# Designing a minibinder against a Flavobacterium response regulator

The target is a response regulator receiver domain-containing protein from Flavobacterium.

Target sequence: MDKKLLIAIVDDDLIFQFIAERLIESINSEHQTIIFSDGKEAIDFIDSNRNEIDTLPDIIFLDINMPVMNGWQFLNKYIEIKSKIEKEITIYIVSSSKNPDDFIKAENINEVTDYIVKPINREKYTSILDSFCK

Starting binder sequence: SGAAERVLREMMDILYDVAKKVDFKVLERFVRSVKKWAARTIDELGALYRLSPEEVRRVRRDNPGPMERLIRAVEAEAERRRRQ

Co-folded model of the target and the binder:
Amino acid sequence: MDKKLLIAIVDDDLIFQFIAERLIESINSEHQTIIFSDGKEAIDFIDSNRNEIDTLPDIIFLDINMPVMNGWQFLNKYIEIKSKIEKEITIYIVSSSKNPDDFIKAENINEVTDYIVKPINREKYTSILDSFCK
Amino acid sequence: SGAAERVLREMMDILYDVAKKVDFKVLERFVRSVKKWAARTIDELGALYRLSPEEVRRVRRDNPGPMERLIRAVEAEAERRRRQ
Repeated sequence: MDKKLLIAIVDDDLIFQFIAERLIESINSEHQTIIFSDGKEAIDFIDSNRNEIDTLPDIIFLDINMPVMNGWQFLNKYIEIKSKIEKEITIYIVSSSKNPDDFIKAENINEVTDYIVKPINREKYTSILDSFCK
Repeated sequence: SGAAERVLREMMDILYDVAKKVDFKVLERFVRSVKKWAARTIDELGALYRLSPEEVRRVRRDNPGPMERLIRAVEAEAERRRRQ
């Protein structure tokens, strides 16, 4: 039986959230999504649940341009607390930005697995999620 | 451009299903948000699949179906409210 994944979508775009949730469900209905509309909601959840392996996400799809706390600010906070989190969380940046400075910045953050330019389609979600199921 | 159009239609079909469940009080705002998202997403799909500007214009022109369904959903709900 394949592992059930918990996937966090951190993005203030409600349209993106709806599509991501439905595409992930269509790939495997056993996977679960958690939605956060800014980096603060996401980091507060992770920090509050740092010892809760089954509550923490396996994967984060992280937007950059968000109100309250943007994706870069989220990553800075995440790096500060990472050593106290009892689960390895895989982070992908998913952004509309094609700015080369953003690609370079992401490459220099070890905690970021990849930078994905929107739109992210079913095939890309499938590829990523299948890499976690052995 | 077939692959880009297929991805667009899949996403729009998801949004149409969401629109059927959205509270009427916010439905018009939802449809406006989808229109903005669709315009941006066609450009993004053009970049992803390396479509020429001409091909992007064709995709916009030739794929009204999902958007028309959203517009019709708004119009149908407005008609239902006039009958209450």

All structures and binding effects described here are computed predictions, not measurements.

## 1. F30K + E44K

With F30K + E44K, the binder ranks far worse than the starting design. Originally, binder Phe30 lies against target Ile15 and Phe18, while binder Glu44 hydrogen-bonds to target Ser96 and touches Lys118 and Pro119. The variant docks differently: Lys30 hydrogen-bonds to the target backbone at Ala106, Glu107, Ile109 and Val112, and Lys44 forms a salt bridge with target Asp114.

Putting a charge against a hydrophobic patch while reversing another near a target lysine plausibly spoils the original fit. The starting design is kept.

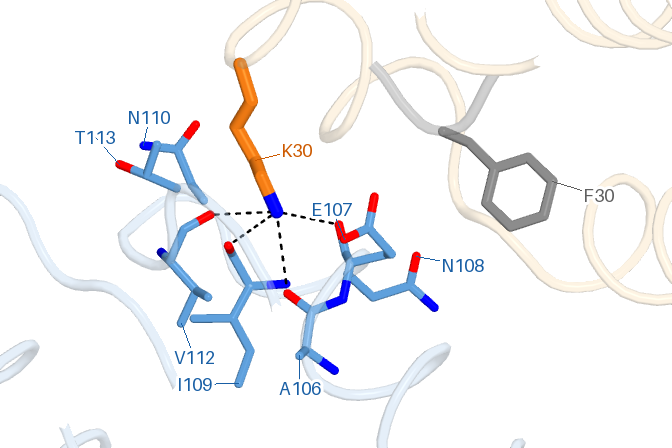
F30K, with the old binder overlaid on the new pose, showing the old side chain in gray, the new one in orange and target residues including Ala106, Glu107, Ile109 and Val112 in blue. These views use one predicted model apiece and draw its polar contacts as dashes; some don't hold up in repeat predictions, and the text doesn't count them.

## 2. R6Y + L15N + W37N

The model finds R6Y + L15N + W37N far less likely to bind than the start and cannot place it reliably, so it is dropped. In the starting design, binder Arg6 pairs with target Glu123, and binder Leu15 and Trp37 cover target Ile15 and Ile19. Short, polar asparagine is probably a poor cover for isoleucines, though the loss of the arginine may also matter.

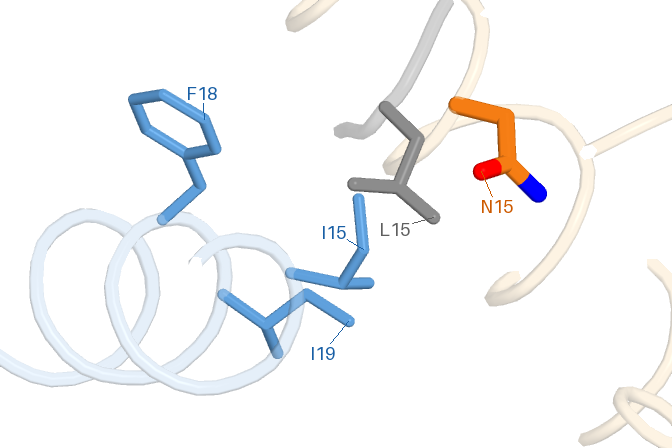
L15N, overlaid on the earlier pose, with target Ile15, Phe18 and Ile19.

## 3. V18L + R40M + Y49W

V18L + R40M + Y49W ranks far worse than the start, which remains the best design so far. Before the change, binder Val18 touches target Phe18, binder Arg40 forms a salt bridge with target Asp13, and binder Tyr49 hydrogen-bonds to target Asn121. The variant has no dependable docked structure. Methionine lacks arginine's charge, tryptophan lacks tyrosine's hydroxyl and leucine needs more room than valine; any of these could contribute.

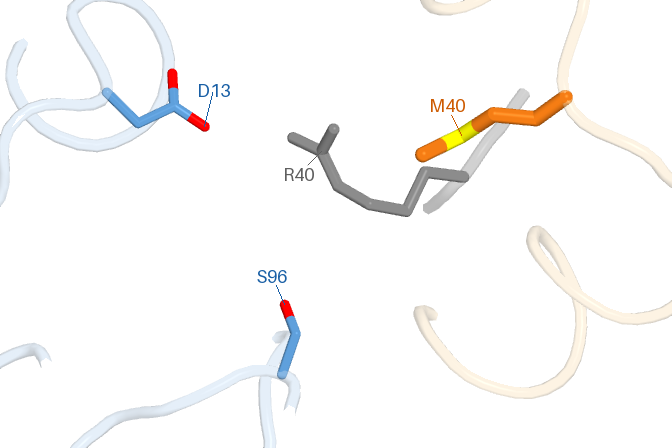
R40M, overlaid on the earlier pose, with target Asp13 and Ser96.

## 4. M11Q

The single substitution M11Q ranks better and is carried forward. In the binder's first helix, Gln11 rests against target Ile19 as methionine did, and a salt bridge appears between binder Asp17 and target Arg22. Glutamine has methylene groups for packing and a polar tip, which may suit a partly exposed site. The benefit could also come indirectly, through the new salt bridge.

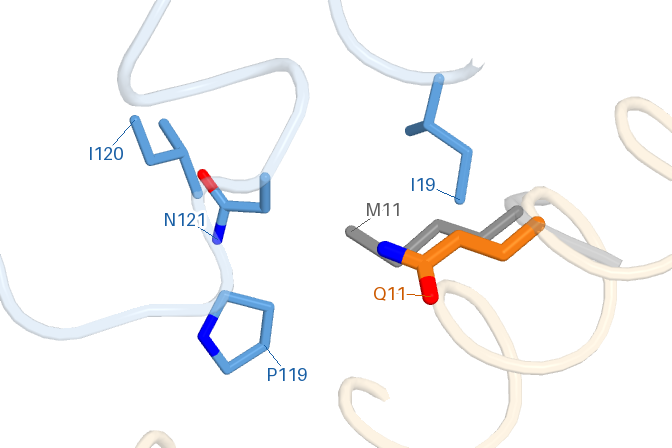
M11Q with target Ile19, Pro119, Ile120 and Asn121.

## 5. L48P

Adding L48P makes the M11Q design less likely to bind, by the model, and it is set aside. Binder residue 48, in the second helix, touches target Pro119 either way, but the salt bridge from binder Glu10 to target Arg122 disappears. Proline cannot donate a helical backbone hydrogen bond, so it may distort the helix and shift contacts elsewhere.

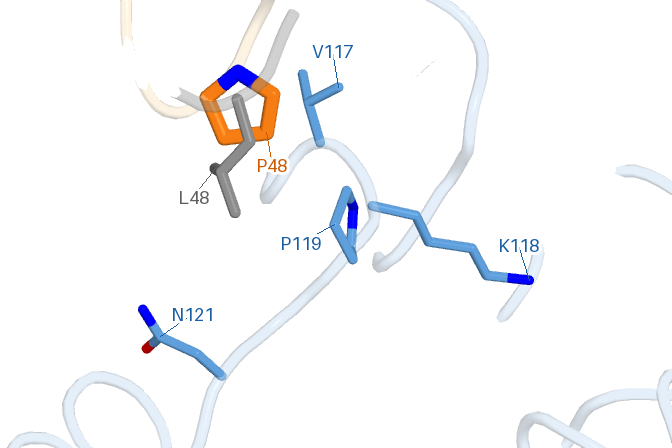
L48P with target Val117, Lys118, Pro119 and Asn121.

## 6. V7Q + V22W

V7Q + V22W ranks far worse than the M11Q design and is discarded. Binder Val7 only grazes target Asn121, while Val22, in the loop after the binder's first helix, sits against target Phe18. The variant's placement is too uncertain to read contacts from. Tryptophan may crowd the loop, but its effect cannot be separated from that of Gln7.

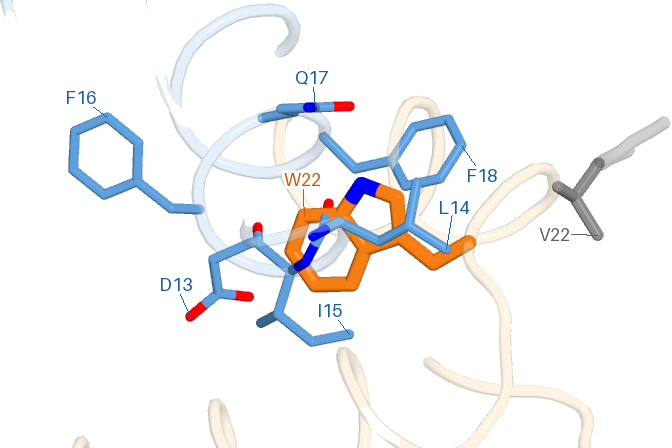
V22W, overlaid on the earlier pose, with target residues Asp13 through Phe18.

## 7. E44W

On its own, E44W ranks worse than the best design so far, so the glutamate stays. Binder Glu44 lightly brushes target Ser96, Lys118 and Pro119, whereas tryptophan finds no lasting partner. Binder Arg40, a helical turn away, also loses its salt bridge with target Asp13. A bulky ring seems to disturb this fairly polar region without adding useful packing.

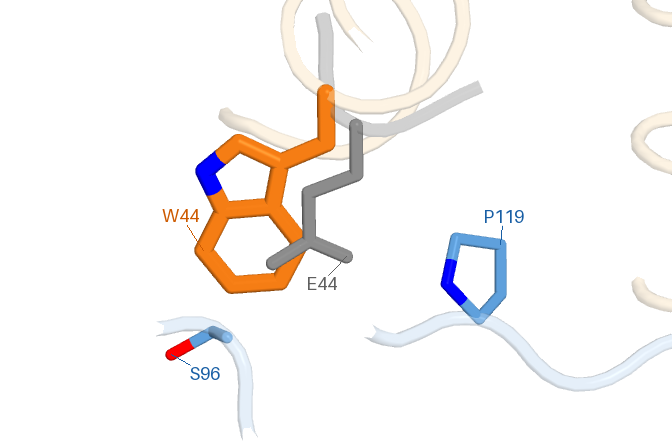
E44W with target Ser96 and Pro119.

## 8. V22W + F30W

By the model, V22W + F30W is far less likely to bind, and the M11Q design stands. The tryptophans keep their predecessors' partners: target Phe18 for binder residue 22, and target Ile15 and Phe18 for binder residue 30. Binder Gln11 even gains a hydrogen bond to the backbone of target Ile120, and binder Glu44 engages target Ser96 and Lys118, although binder Arg29 leaves target Leu14.

These contacts do not explain so large a drop. Crowding around target Phe18 is one possibility.

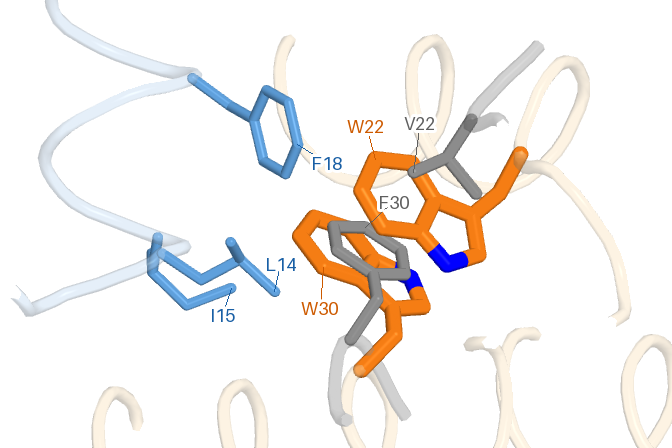
V22W + F30W with target Leu14, Ile15 and Phe18.

## 9. E10W + E44D + Y49L

The combination E10W + E44D + Y49L ranks far worse, yields no trustworthy complex and is not kept. In the best design so far, binder Glu10 lies against target Leu23 and pairs with Arg122, and binder Tyr49 hydrogen-bonds to target Asn121. Tryptophan cannot supply that charge, nor leucine that hydrogen bond. These losses seem likelier causes than shortening binder Glu44, which makes only glancing contact.

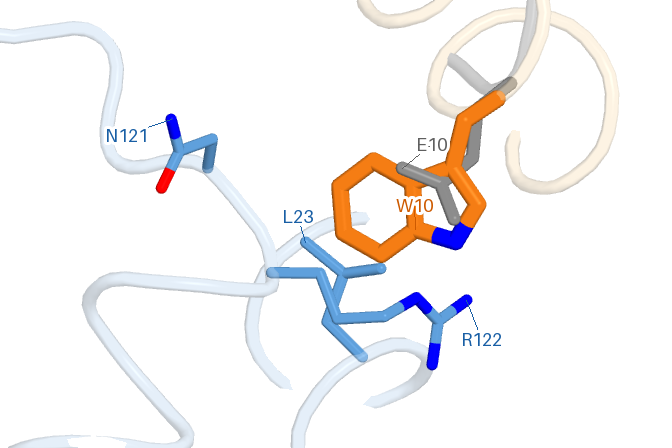
E10W, overlaid on the earlier pose, with target Leu23, Asn121 and Arg122.

## 10. F30M + S33A

F30M + S33A ranks better, and both substitutions join M11Q in the best design so far. In the binder's second helix, Met30 keeps the contact with target Phe18 but gives up Ile15. Binder Ala33 touches target Leu14 as well as Ile15, which serine already reached. Binder Leu15 and Val26 also come into contact with target Phe18.

Flexible methionine may let its neighbours settle around the target's ring, while alanine favors a helix and suits a nonpolar surface. This step does not separate their contributions.

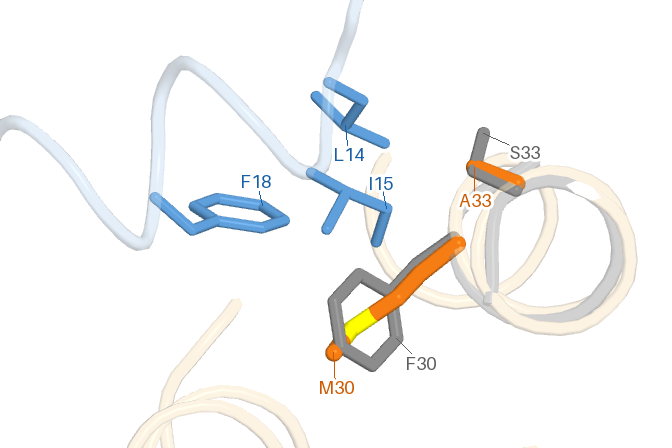
F30M + S33A with target Leu14, Ile15 and Phe18.

## 11. A33Q + E44D

With A33Q + E44D, the model rates binding as less likely than for the step 10 design, and neither is retained. Binder Gln33 still touches target Ile15 and trades packing against Leu14 for a hydrogen bond to its backbone. Binder Asp44 meets target Pro119 as glutamate did. Although binder Trp37 gains contact with target Ile19, binder Leu15 and Met30 lose target Phe18. The longer side chain at 33 may push the binder away from that ring.

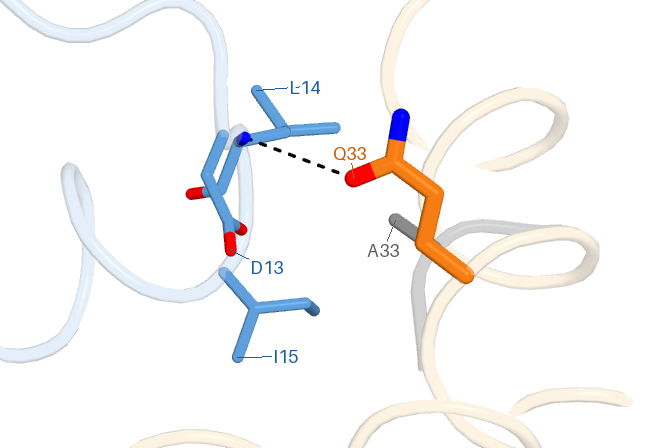
A33Q with target Asp13, Leu14 and Ile15.

## 12. Q11F + E44D + Y49S

Q11F + E44D + Y49S ranks far worse, leaving the step 10 design in place. There, binder Gln11 touches target Ile19, binder Glu44 touches target Pro119, and binder Tyr49 hydrogen-bonds to target Asn121. No reliable docking emerges for the variant. Serine retains a hydroxyl but probably cannot reach as far as tyrosine, and a rigid ring may fit poorly at position 11.

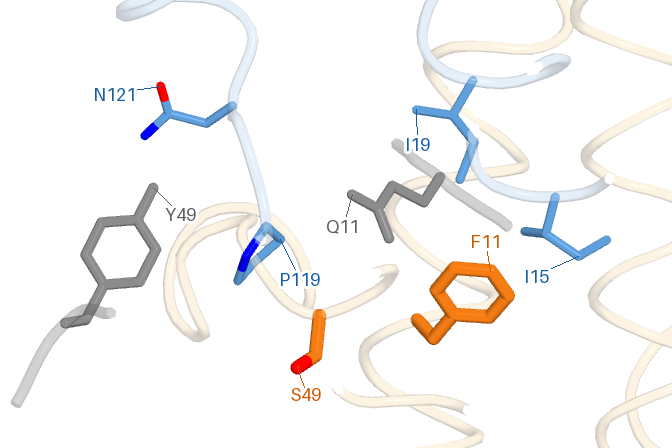
Q11F + Y49S, overlaid on the earlier pose, with target Ile15, Ile19, Pro119 and Asn121.

## 13. R9H + Y16R + T41I

Binding is far less likely, by the model, with R9H + Y16R + T41I, and the variant is dropped. Binder Arg9, Tyr16 and Thr41 have no persistent contact with the target, yet changing them leaves the binder's position unresolved. The contacts offer no explanation; an effect on the binder's own fold is possible.

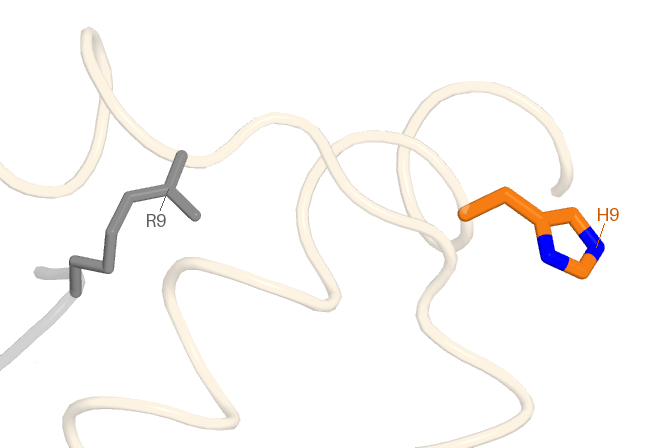
R9H, overlaid on the earlier pose, with no target residue near enough to draw.

## 14. L48V

L48V ranks about the same as the step 10 design, which remains the best design so far. Binder Val48 preserves leucine's contact with target Pro119 and adds Val117, without evident benefit. The position appears to accept either branched hydrophobic side chain more readily than the proline of step 5.

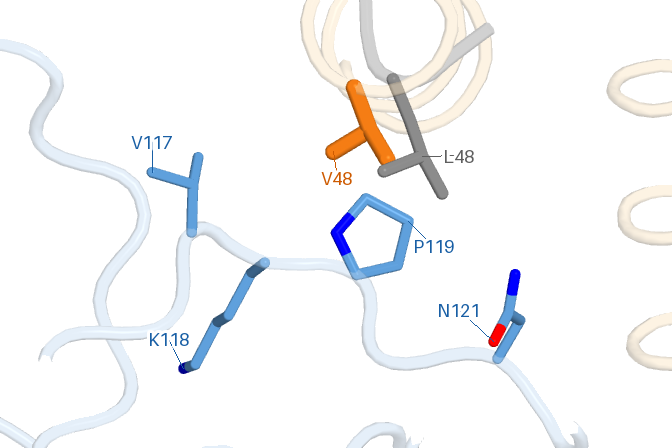
L48V with target Val117, Lys118, Pro119 and Asn121.

## 15. V7A + A33S

V7A + A33S leaves the modelled likelihood of binding essentially unchanged and is not adopted. Binder Ala7 loses valine's faint contact with target Asn121, which binder Leu48 now touches. Binder Ser33 keeps target Ile15 but loses Leu14. Unless the substitutions offset each other, smallness may matter more than polarity at position 33, hinting that F30M contributes more to step 10.

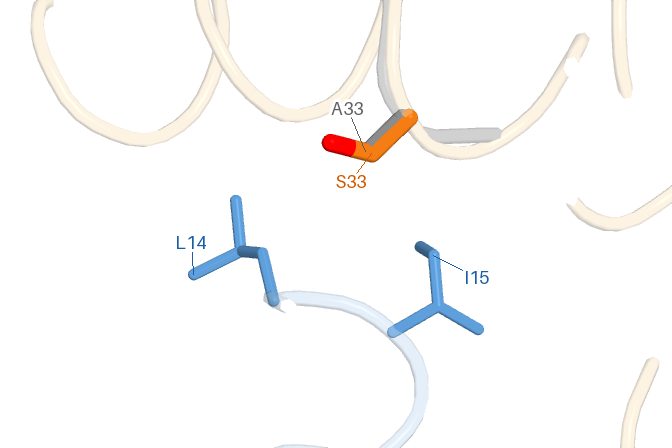
A33S with target Leu14 and Ile15.

## 16. T41I + L48V + P64R

Together, T41I + L48V + P64R rank better than the step 10 design, and all are carried forward. Unlike threonine, binder Ile41 settles against target Pro119, which binder residue 48 continues to touch. Binder Glu44 exchanges its contact with that proline for a hydrogen bond to target Ser96. Position 64, in the binder's third helix, has no stable target contact before or after.

Isoleucine plausibly covers the nonpolar proline ring and frees the glutamate for a polar partner. L48V alone is neutral in step 14, but neither T41I nor P64R is tested alone, so the gain belongs to the combination. T41I also appears in step 13, so any benefit depends on the substitutions that accompany it.

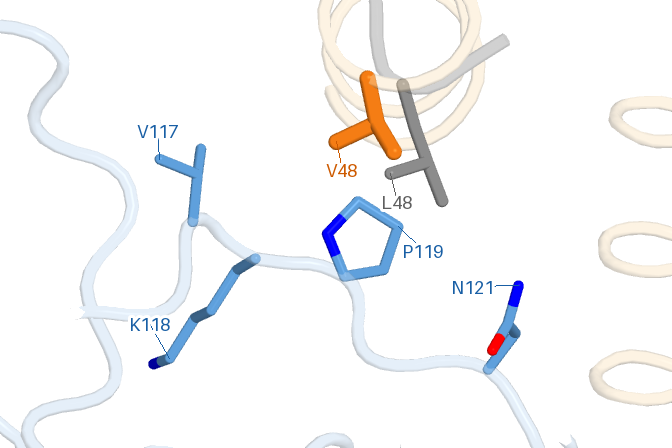
L48V with target residues Val117, Lys118, Pro119 and Asn121.

## 17. E44D

E44D ranks about level with the step 16 design, so Glu44 is retained. The shorter binder Asp44 loses the hydrogen bond to target Ser96 and only skims Lys118 and Pro119, suggesting that this bond contributes little. The declines in steps 9, 11 and 12 therefore probably owe more to the other substitutions, although those steps start from different designs.

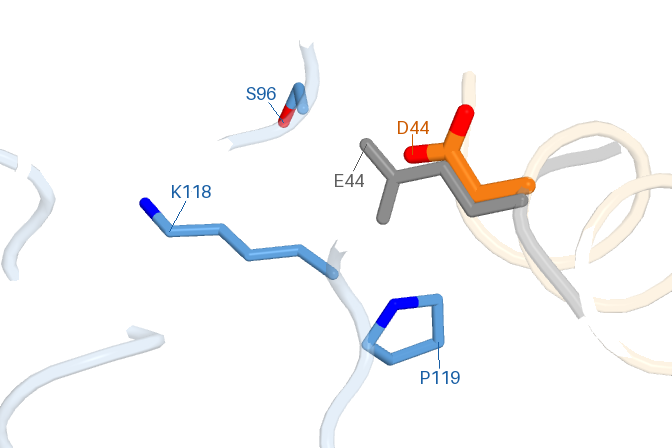
E44D with target Ser96, Lys118 and Pro119.

## The final design

The best design overall comes from step 16. It carries M11Q + F30M + S33A + T41I + L48V + P64R, ranks far better than the start and has a confidently predicted interface.

Final binder sequence: SGAAERVLREQMDILYDVAKKVDFKVLERMVRAVKKWAARIIDELGAVYRLSPEEVRRVRRDNRGPMERLIRAVEAEAERRRRQ

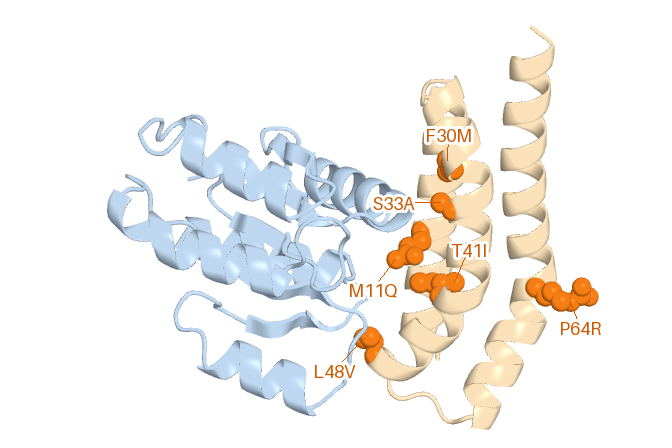
The whole final complex, with the target in pale blue, the binder in pale orange and side chains that differ from the start as orange spheres.

## What this target wants from a binder

The predictions favor nonpolar cover for the target helix bearing Leu14, Ile15, Phe18 and Ile19. Binder Ile14, Leu15, Val18, Val22, Val26, Met30, Ala33 and Trp37 supply most of it. The better designs have a flexible hydrophobic side chain at binder position 30, a small one at 33 and glutamine at 11. A second patch, target Pro119, suits aliphatic side chains at binder positions 41, 45 and 48.

Around these patches, the favored design pairs binder Glu10, Asp17 and Arg40 with target Arg122, Arg22 and Asp13, respectively, and binder Tyr49 hydrogen-bonds to target Asn121. Binder position 44 accepts either glutamate or aspartate.

Single substitutions argue against proline at binder position 48 and tryptophan at 44. With less certainty about individual causes, the combined substitutions argue against tryptophan at 22 and 30, lysine at 30 and 44, asparagine at 15 and 37, glutamine at 33, and removing the polar contacts of binder Glu10, Arg40 or Tyr49.